The target is the proteolytic subunit of the bacterial ATP-dependent Clp protease.

Target sequence: MEPFHIGGQIAEGTDNAIFDAVARKIANGYRELTLTINSTGGCVGTSIAIYSMLRSLPIPVTTYVIGTCQSAAVLIFLAGSKRLITPSSTLMTHGPARQTSQSITLEVAEQIVEALKCDHHAMATIISERLGIDHDGALQYILSEHWFSAEEATKAKFATEISELCHESPILR

Starting nanobody, numbered sequentially along the chain: QVQLVESGGGLVQAGGSLRLSCAASGSISKQFLVGWYRQAPGKQRELVAAIFSGSNTFYADSVKGRFTLSRDNAKNTVYLQMNSLKPEDTAVYYCNVLQKTDYWGQGTQVTVSS

Computed backbone of the complex, before any changes:
Amino acid sequence: MEPFHIGGQIAEGTDNAIFDAVARKIANGYRELTLTINSTGGCVGTSIAIYSMLRSLPIPVTTYVIGTCQSAAVLIFLAGSKRLITPSSTLMTHGPARQTSQSITLEVAEQIVEALKCDHHAMATIISERLGIDHDGALQYILSEHWFSAEEATKAKFATEISELCHESPILR
Amino acid sequence: QVQLVESGGGLVQAGGSLRLSCAASGSISKQFLVGWYRQAPGKQRELVAAIFSGSNTFYADSVKGRFTLSRDNAKNTVYLQMNSLKPEDTAVYYCNVLQKTDYWGQGTQVTVSS
């Protein structure tokens, strides 16, 4: 139960925990998966790894926002072929940032810019593909902070359907 | 339509090694998962090791550090290198390929004597 849920921040190692949980569920005979999400985001690289692995699976994956889905967590949400969101849930997109405690020389600044461009490109590519919009449209969602209600996230095609958790969820009952 | 042929099982003394092979033929999609399962007499079949299409691997706790999963994409073959074998590793080992449905090999017996 708990291993197939992303709660809180996405940190180093979250991808391995999800990979292990997927393997165990498939070994136990599951031929469809539901991953629940209540996260403010975190590491972009880890989130992309989870996205990529879930997209590679030969079985249907449903992702299900049951609280909030923010920042890098949106990338994981977008891995689902079905993307459910509870009516009270929120979703937020914004661009990746990089922290530094070092003095910023010209060389460091150029490297930070290149890394951020790669991060923005990767995020916009995922959003573009999963929402079915062009790359420039996808980029607009991450150039500034955007908050969505469940209805707004569904209208924008981040979610595919609004659904109450207690209704048909087999995930932990 | 996937056909799986397993080989490499046999009898070995504790501490020894075996290498299992699973050769796949037929229609293999880009999205698939390959796993090795084992079933000892009177026990349920359990996953031993799996490799995802993205080269991520999983190992059961009981075999971690002793077994290594690898693949040769040119030959459509997956290998399970089993080192430091213990009597409790004795089982029939099955290769599984999961696409939209499960495909299973015939199984190969591994027997580890003490």
């Amino acid at each position: 139960m708990e291993p197939f849920h992303i709660g809180g921040q996405i940190a180093e190692g979250t991808d391995n925990a999800i990979f292990d949980a997927v393997a165990r569920k498939i070994a136990n005979g599951y031929r469809e998966l539901t991953l629940t999400i209540n996260s403010t985001g975190g590491c972009v690289g880890t989130s992309i790894a989870i996205y990529s692995m879930l997209r590679s699976l030969p079985i249907p994956v449903t992702t299900y926002v049951i609280g909030t889905c923010q920042s890098a967590a949106v990338l994981i949400f977008l891995a689902g072929s079905k993307r459910l969101i509870t009516p009270s849930s929120t979703l937020m997109t914004h661009g990746p940032a990089r922290q530094t405690s070092q003095s910023i020389t010209l060389e460091v600044a150029e490297q930070i810019v290149e890394a951020l461009k790669c991060d923005h490109h990767a995020m916009a590519t995922i959003i573009s593909e999963r929402l079915g919009i062009d790359h420039d449209g996808a980029l607009q969602y991450i150039l500034s902070e955007h908050w969505f209600s469940a209805e707004e996230a569904t209208k924008a095609k981040f979610a595919t359907e609004i659904s109450e958790l207690c209704h048909e969820s087999p995930i932990l009952r | 339509q996937v056909q799986l042929v397993e080989s490499g099982g046999g009898l070995v003394q504790a501490g020894g090694s075996l290498r299992l092979s699973c050769a796949a033929s037929g229609s293999i999609s880009k999205q698939f998962l390959v796993g090795w399962y084992r079933q000892a007499p009177g026990k349920q079949r359990e996953l031993v090791a799996a490799i995802f299409s993205g080269s991520n691997t999983f190992y059961a706790d009981s075999v971690k550090g002793r077994f290594t999963l690898s693949r040769d994409n040119a030959k459509n073959t997956v290998y399970l290198q089993m080192n430091s074998l213990k009597p409790e590793d004795t089982a029939v080992y099955y290769c599984n390929v999961l696409q939209k449905t499960d495909y299973w090999g015939q199984g190969t017996q591994v027997t580890v004597s003490s």

All structures and effects here are computed rather than measured, with each outcome drawn from a comparison of predicted interfaces.

What happens when the starting nanobody, the first template, receives F52→K + N56→V + F58→Y in CDR2?

Result: Predicted affinity falls sharply. In the template, binder F52 rests on target V22, A23 and L57, binder N56 on target F19, and binder F58 on target A23 and R24. The variant has no reliable pose. Putting a charged lysine on a nonpolar helical surface is a plausible cause, but the three edits cannot be separated.

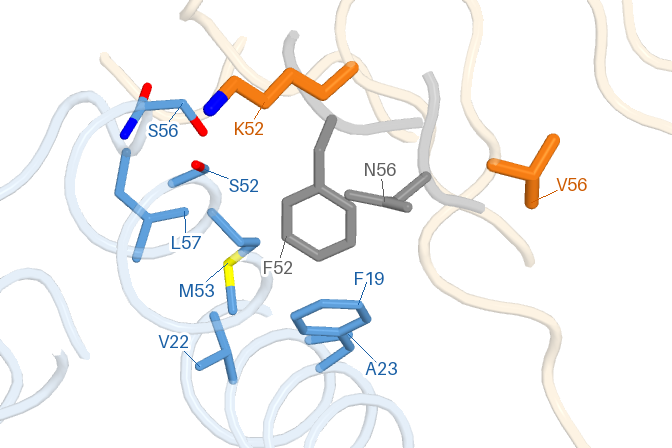
F52→K and N56→V near target F19, V22, A23 and L57, with old side chains in gray, new ones in orange and target residues in blue. Only one of the repeated predictions is pictured each time, with dashes for its possible hydrogen bonds; the text follows the consensus of the predictions, so the two can differ.

How does the template respond to S53→Y in CDR2 + L98→F + D102→S in CDR3?

Result: The modelled interaction gets weaker. Binder S53 only grazes target S56, whereas binder L98 lies against target R31 and P58, and binder D102 forms a salt bridge with that same arginine. Serine cannot supply the charge, and two bulky rings may be hard to accommodate. The variant's placement is uncertain, so these remain inferences.

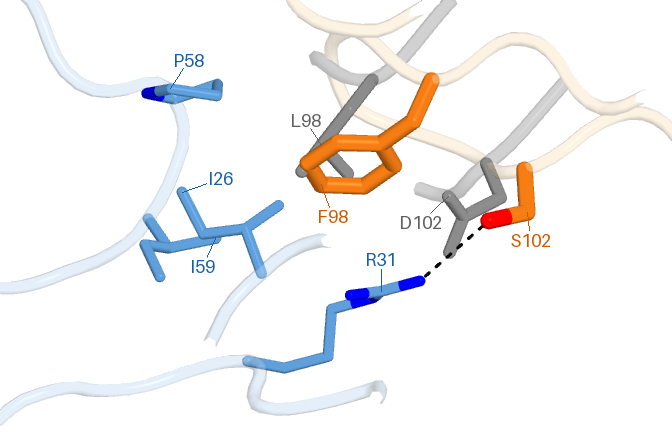
L98→F and D102→S beside target I26, R31, P58 and I59.

What does F58→R in CDR2 do on its own?

Result: It is predicted to impair binding severely. The binder's phenylalanine covers target A23 and R24, and with arginine in its place no dependable pose emerges. The edit probably costs a flat nonpolar contact while bringing a positive charge close to target R24.

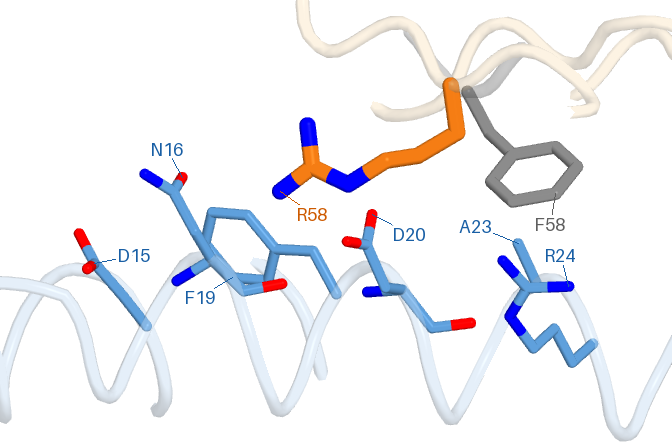
F58→R near target F19, D20, A23 and R24.

What follows from F32→Y + S53→G + L98→I, one edit in each CDR?

Result: The combination is predicted to destabilize the complex. Binder F32 brushes target S56 and P58, and binder S53 brushes target S56. The firmest contact at stake is that of binder L98 with target R31 and P58. Isoleucine branches closer to the backbone and may fit there differently, but with no trustworthy pose and three edits, the cause stays open.

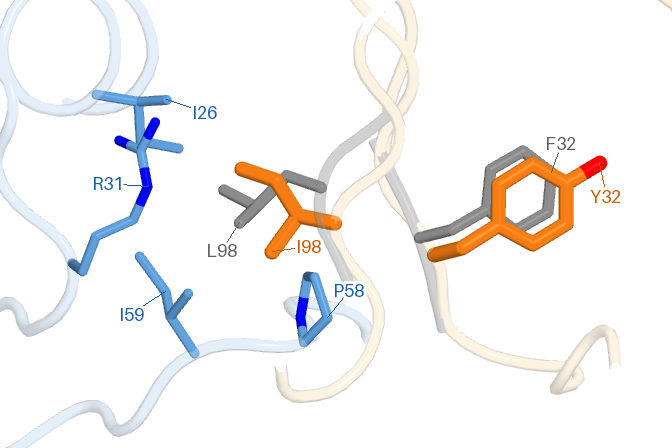
L98→I and F32→Y with target I26, R31, P58 and I59.

What is the effect of D102→W in CDR3?

Result: The modelled interaction becomes much weaker. The binder's aspartate pairs with target R31, and the tryptophan variant cannot be placed with confidence. An indole ring can stack on arginine in principle, but here it apparently cannot stand in for the negative charge, and its bulk may add to the problem.

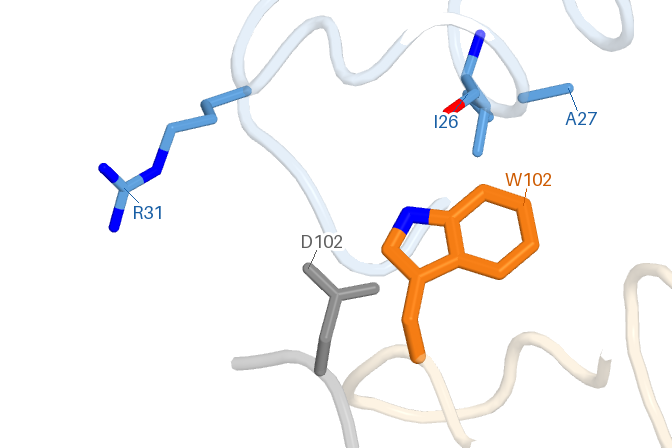
D102→W beside target I26, A27 and R31.

How does L33→I + F52→Y + D102→T, spread over the three CDRs, compare with the template?

Result: Predicted affinity drops steeply, and no clear pose remains. Binder L33 has only a glancing contact with target I26 and P58. Tyrosine at binder position 52 adds a hydroxyl to a ring lying on nonpolar target V22, A23 and L57, while threonine at 102 gives up the salt bridge to target R31. Either could matter, and this variant isolates neither.

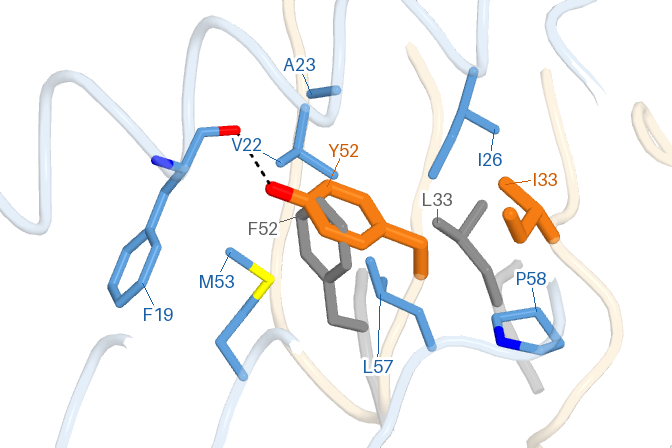
F52→Y and L33→I near target V22, A23, I26, L57 and P58.

What does N56→R in CDR2 bring about?

Result: It is predicted to improve binding. The binder's asparagine leans on target F19, whereas the longer, positive arginine forms a salt bridge with target D20. The pose also shifts: binder F32 settles onto target S56, L57 and P58, while binder Q31 loses its hydrogen bond to the backbone of target R55 and its contacts with target S56 and P58. The gain may reflect both the charge pair and the new seating. This variant becomes the template.

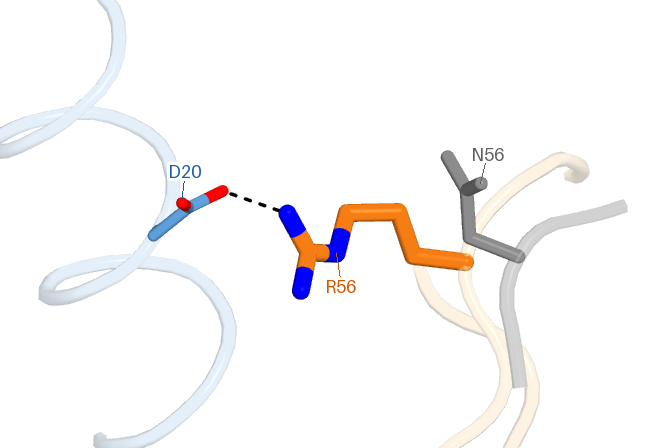
N56→R with target D20.

How does the template take N96→Y in CDR3?

Result: The edit is predicted to destabilize the complex greatly. Binder N96 hydrogen-bonds to target R31, and the tyrosine variant finds no convincing pose. A small amide seems to suit this spot, where a large ring would likely break the bond and crowd the arginine.

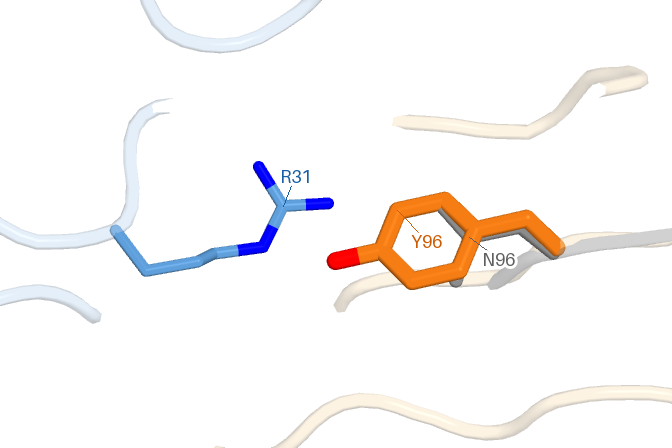
N96→Y beside target R31.

What about Q99→F, also in CDR3?

Result: Predicted affinity falls. Glutamine and phenylalanine alike make only marginal contact with target P58, so the ring gains no real packing. The contacts do not explain the decline.

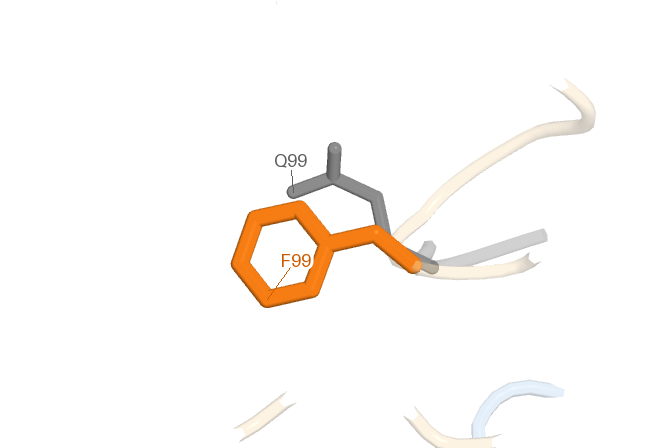
Q99→F, with no target residue close enough to be drawn.

What comes of S55→G in CDR2?

Result: The modelled interaction gets stronger. Neither serine nor glycine holds a steady contact with the target, so the effect appears indirect. Binder F32 trades target S56 for I26, and binder F52 picks up target A27 as binder L33 lets go of it. Glycine allows backbone angles that serine disfavors, which may help the loop settle. The edit joins N56→R in the template.

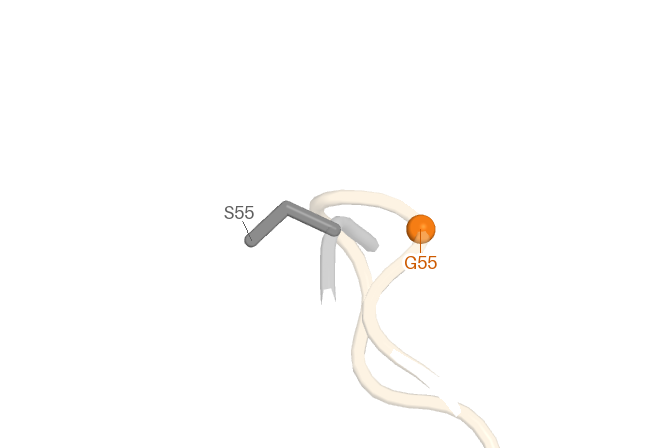
S55→G, with no target residue near enough to be shown.

What happens with F52→G in CDR2?

Result: A large loss of affinity is predicted. In this template binder F52 sits on target A23, I26 and A27. Glycine leaves no side chain to cover that nonpolar patch, and the pose becomes unreliable. Because the edit comes alone, it is direct evidence that the modelled complex depends on this residue.

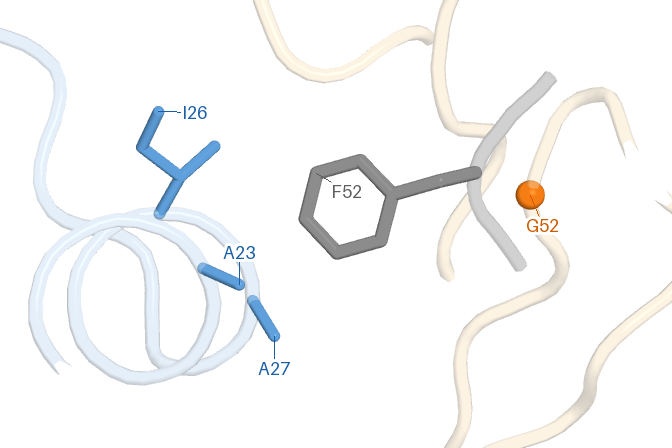
F52→G over target A23, I26 and A27.

How does D102→E in CDR3 compare?

Result: Predicted affinity is essentially unchanged. Glutamate, like aspartate, lies against target R31 and forms a salt bridge with it. Set beside the tryptophan variant, this suggests that the negative charge matters more than the exact side-chain length. The template keeps its aspartate.

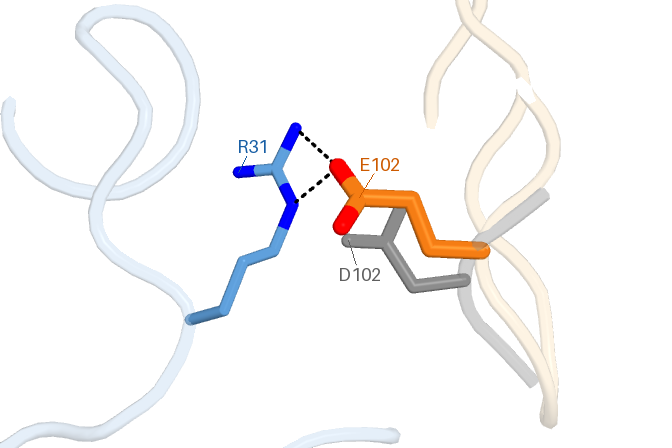
D102→E with target R31.

What does L33→H in CDR1 do?

Result: It is predicted to impair binding heavily. Binder L33 only skims target I26 and R31, yet the histidine variant has no well-defined pose. Such light contacts hardly account for so large an effect. A polar ring may sit badly by target I26 or disturb the nanobody's own packing.

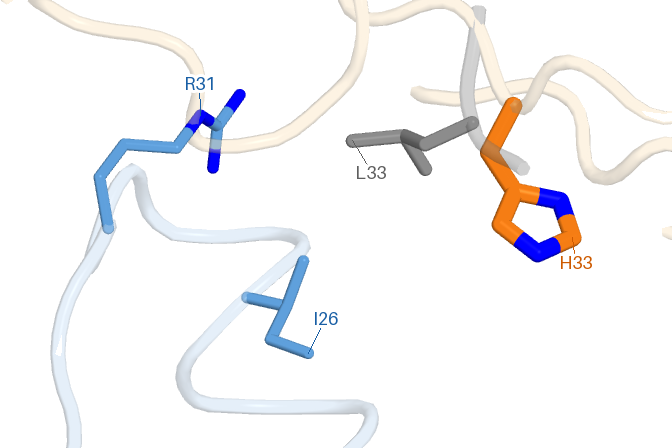
L33→H near target I26 and R31.

What is the outcome of F32→Y in CDR1 + F52→W + R56→G in CDR2?

Result: The modelled interaction weakens drastically, leaving no credible pose. Binder F32 lies on target I26, L57 and P58, and binder F52 on target A23, I26 and A27, so an added hydroxyl or a larger ring could upset the fit. Glycine removes the salt bridge from binder R56 to target D20, though it also removes a like charge near target R24. No single edit can be blamed.

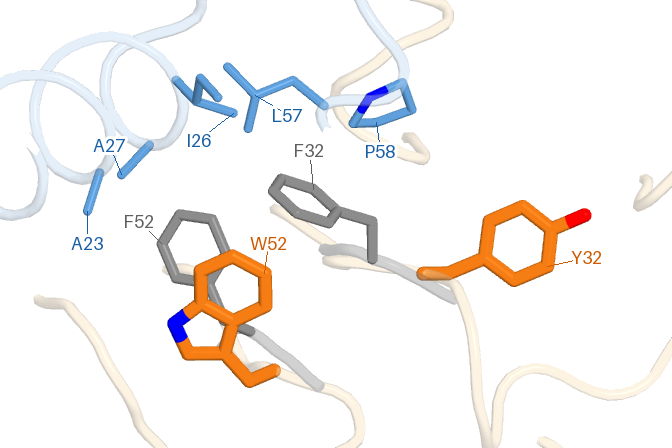
F52→W and F32→Y with target A23, I26, A27, L57 and P58.

How does the template fare with Q31→N + L33→I in CDR1 + T57→I in CDR2?

Result: Predicted affinity rises sharply. Binder N31 rests on target S56 and P58, where the template's glutamine has no steady contact. Binder I33 presses on target P58, replacing leucine's light touch on target I26 and R31. Binder I57 just reaches target F19, while threonine makes no lasting contact.

The pose shifts too. Binder F52 gains target F19 and L57, binder S53 hydrogen-bonds to the backbone of target S56, and binder F32 leaves target I26, L57 and P58. The credit belongs to the set, especially as L33→I also appears in an earlier variant that fares poorly. All three edits enter the template.

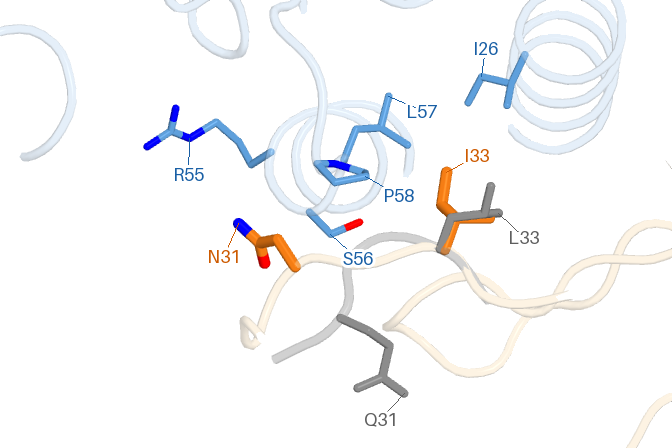
Q31→N and L33→I beside target I26, R55, S56, L57 and P58.

What follows from F52→R + S53→G in CDR2 + L98→N in CDR3?

Result: The set is predicted to destabilize the complex severely, and the variant cannot be positioned reliably. Binder F52 now spans target F19, A23, I26 and L57, and binder L98 meets target R31, P58 and I59. Both become polar, which probably suits these largely nonpolar surfaces poorly. Glycine also removes the hydroxyl from binder S53, possibly costing the bond to the backbone of target S56.

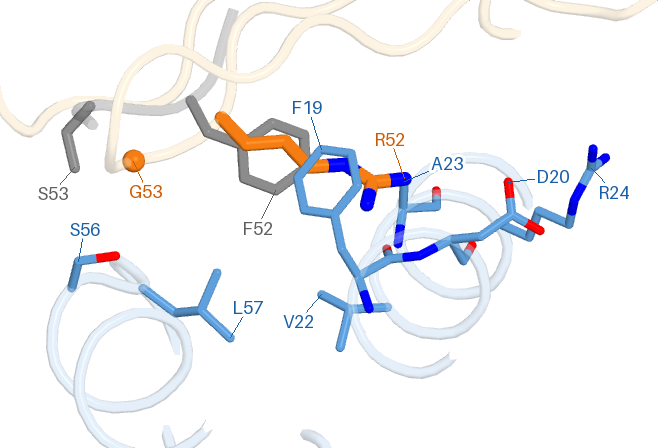
F52→R and S53→G near target F19, A23, S56 and L57.

What does N31→D + F52→N + D102→P, one edit per CDR, produce?

Result: The modelled interaction gets far weaker, with no pose that can be trusted. Aspartate puts a charge where binder N31 meets target S56 and P58. Asparagine replaces the ring covering target F19, A23, I26 and L57, and proline cannot form the salt bridge to target R31. The last two edits echo earlier single-edit losses, although their shares here are unknown.

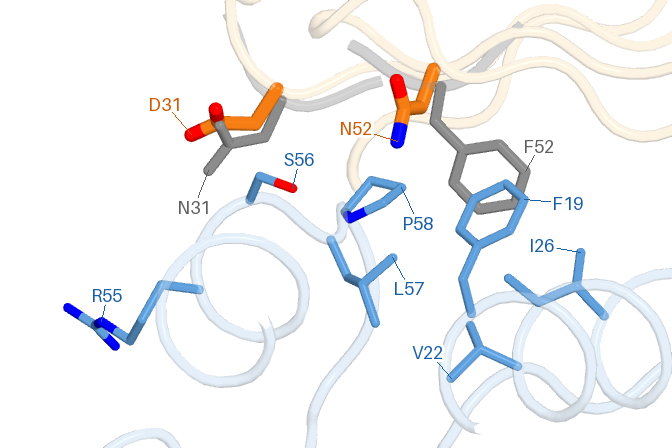
F52→N and N31→D with target F19, I26, S56, L57 and P58.

The best design overall carries Q31→N + L33→I + S55→G + N56→R + T57→I. It has a confidently modelled interface and is predicted to bind far more strongly than the starting nanobody.

Final sequence: QVQLVESGGGLVQAGGSLRLSCAASGSISKNFIVGWYRQAPGKQRELVAAIFSGGRIFYADSVKGRFTLSRDNAKNTVYLQMNSLKPEDTAVYYCNVLQKTDYWGQGTQVTVSS

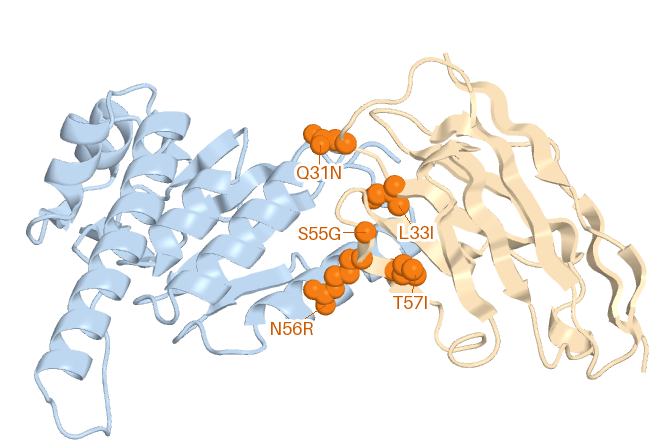
The whole final complex, with the target in pale blue, the binder in pale orange and side chains that differ from the start as orange spheres.

The predictions favor nonpolar cover for the target's helical face. Binder F52 lies across target F19, A23, I26 and L57, binder F58 across target F19, A23 and R24, and framework L47 on target A27. Every variant that replaces either phenylalanine fares far worse, although only F52→G and F58→R are tested alone.

Around target P58, they favor compact or aliphatic side chains, here binder N31, I33 and L98. The binder adds hydrogen bonds from S53 to the backbone of target S56, and from its K100 backbone to that of target P58. Glycine is preferred over serine at binder position 55, apparently for loop shape.

They also favor matched polar partners. Target R31 wants aspartate or glutamate at binder position 102, and target R24 pairs with framework D61. Arginine is favored at binder position 56, though its partner depends on the pose: in the final model it hydrogen-bonds to target N16 and lies against target N16 and F19, rather than pairing with target D20.

The predictions argue against stripping the rings from binder positions 52 and 58, losing the acid at 102, or introducing histidine at 33, tyrosine at 96 or phenylalanine at 99.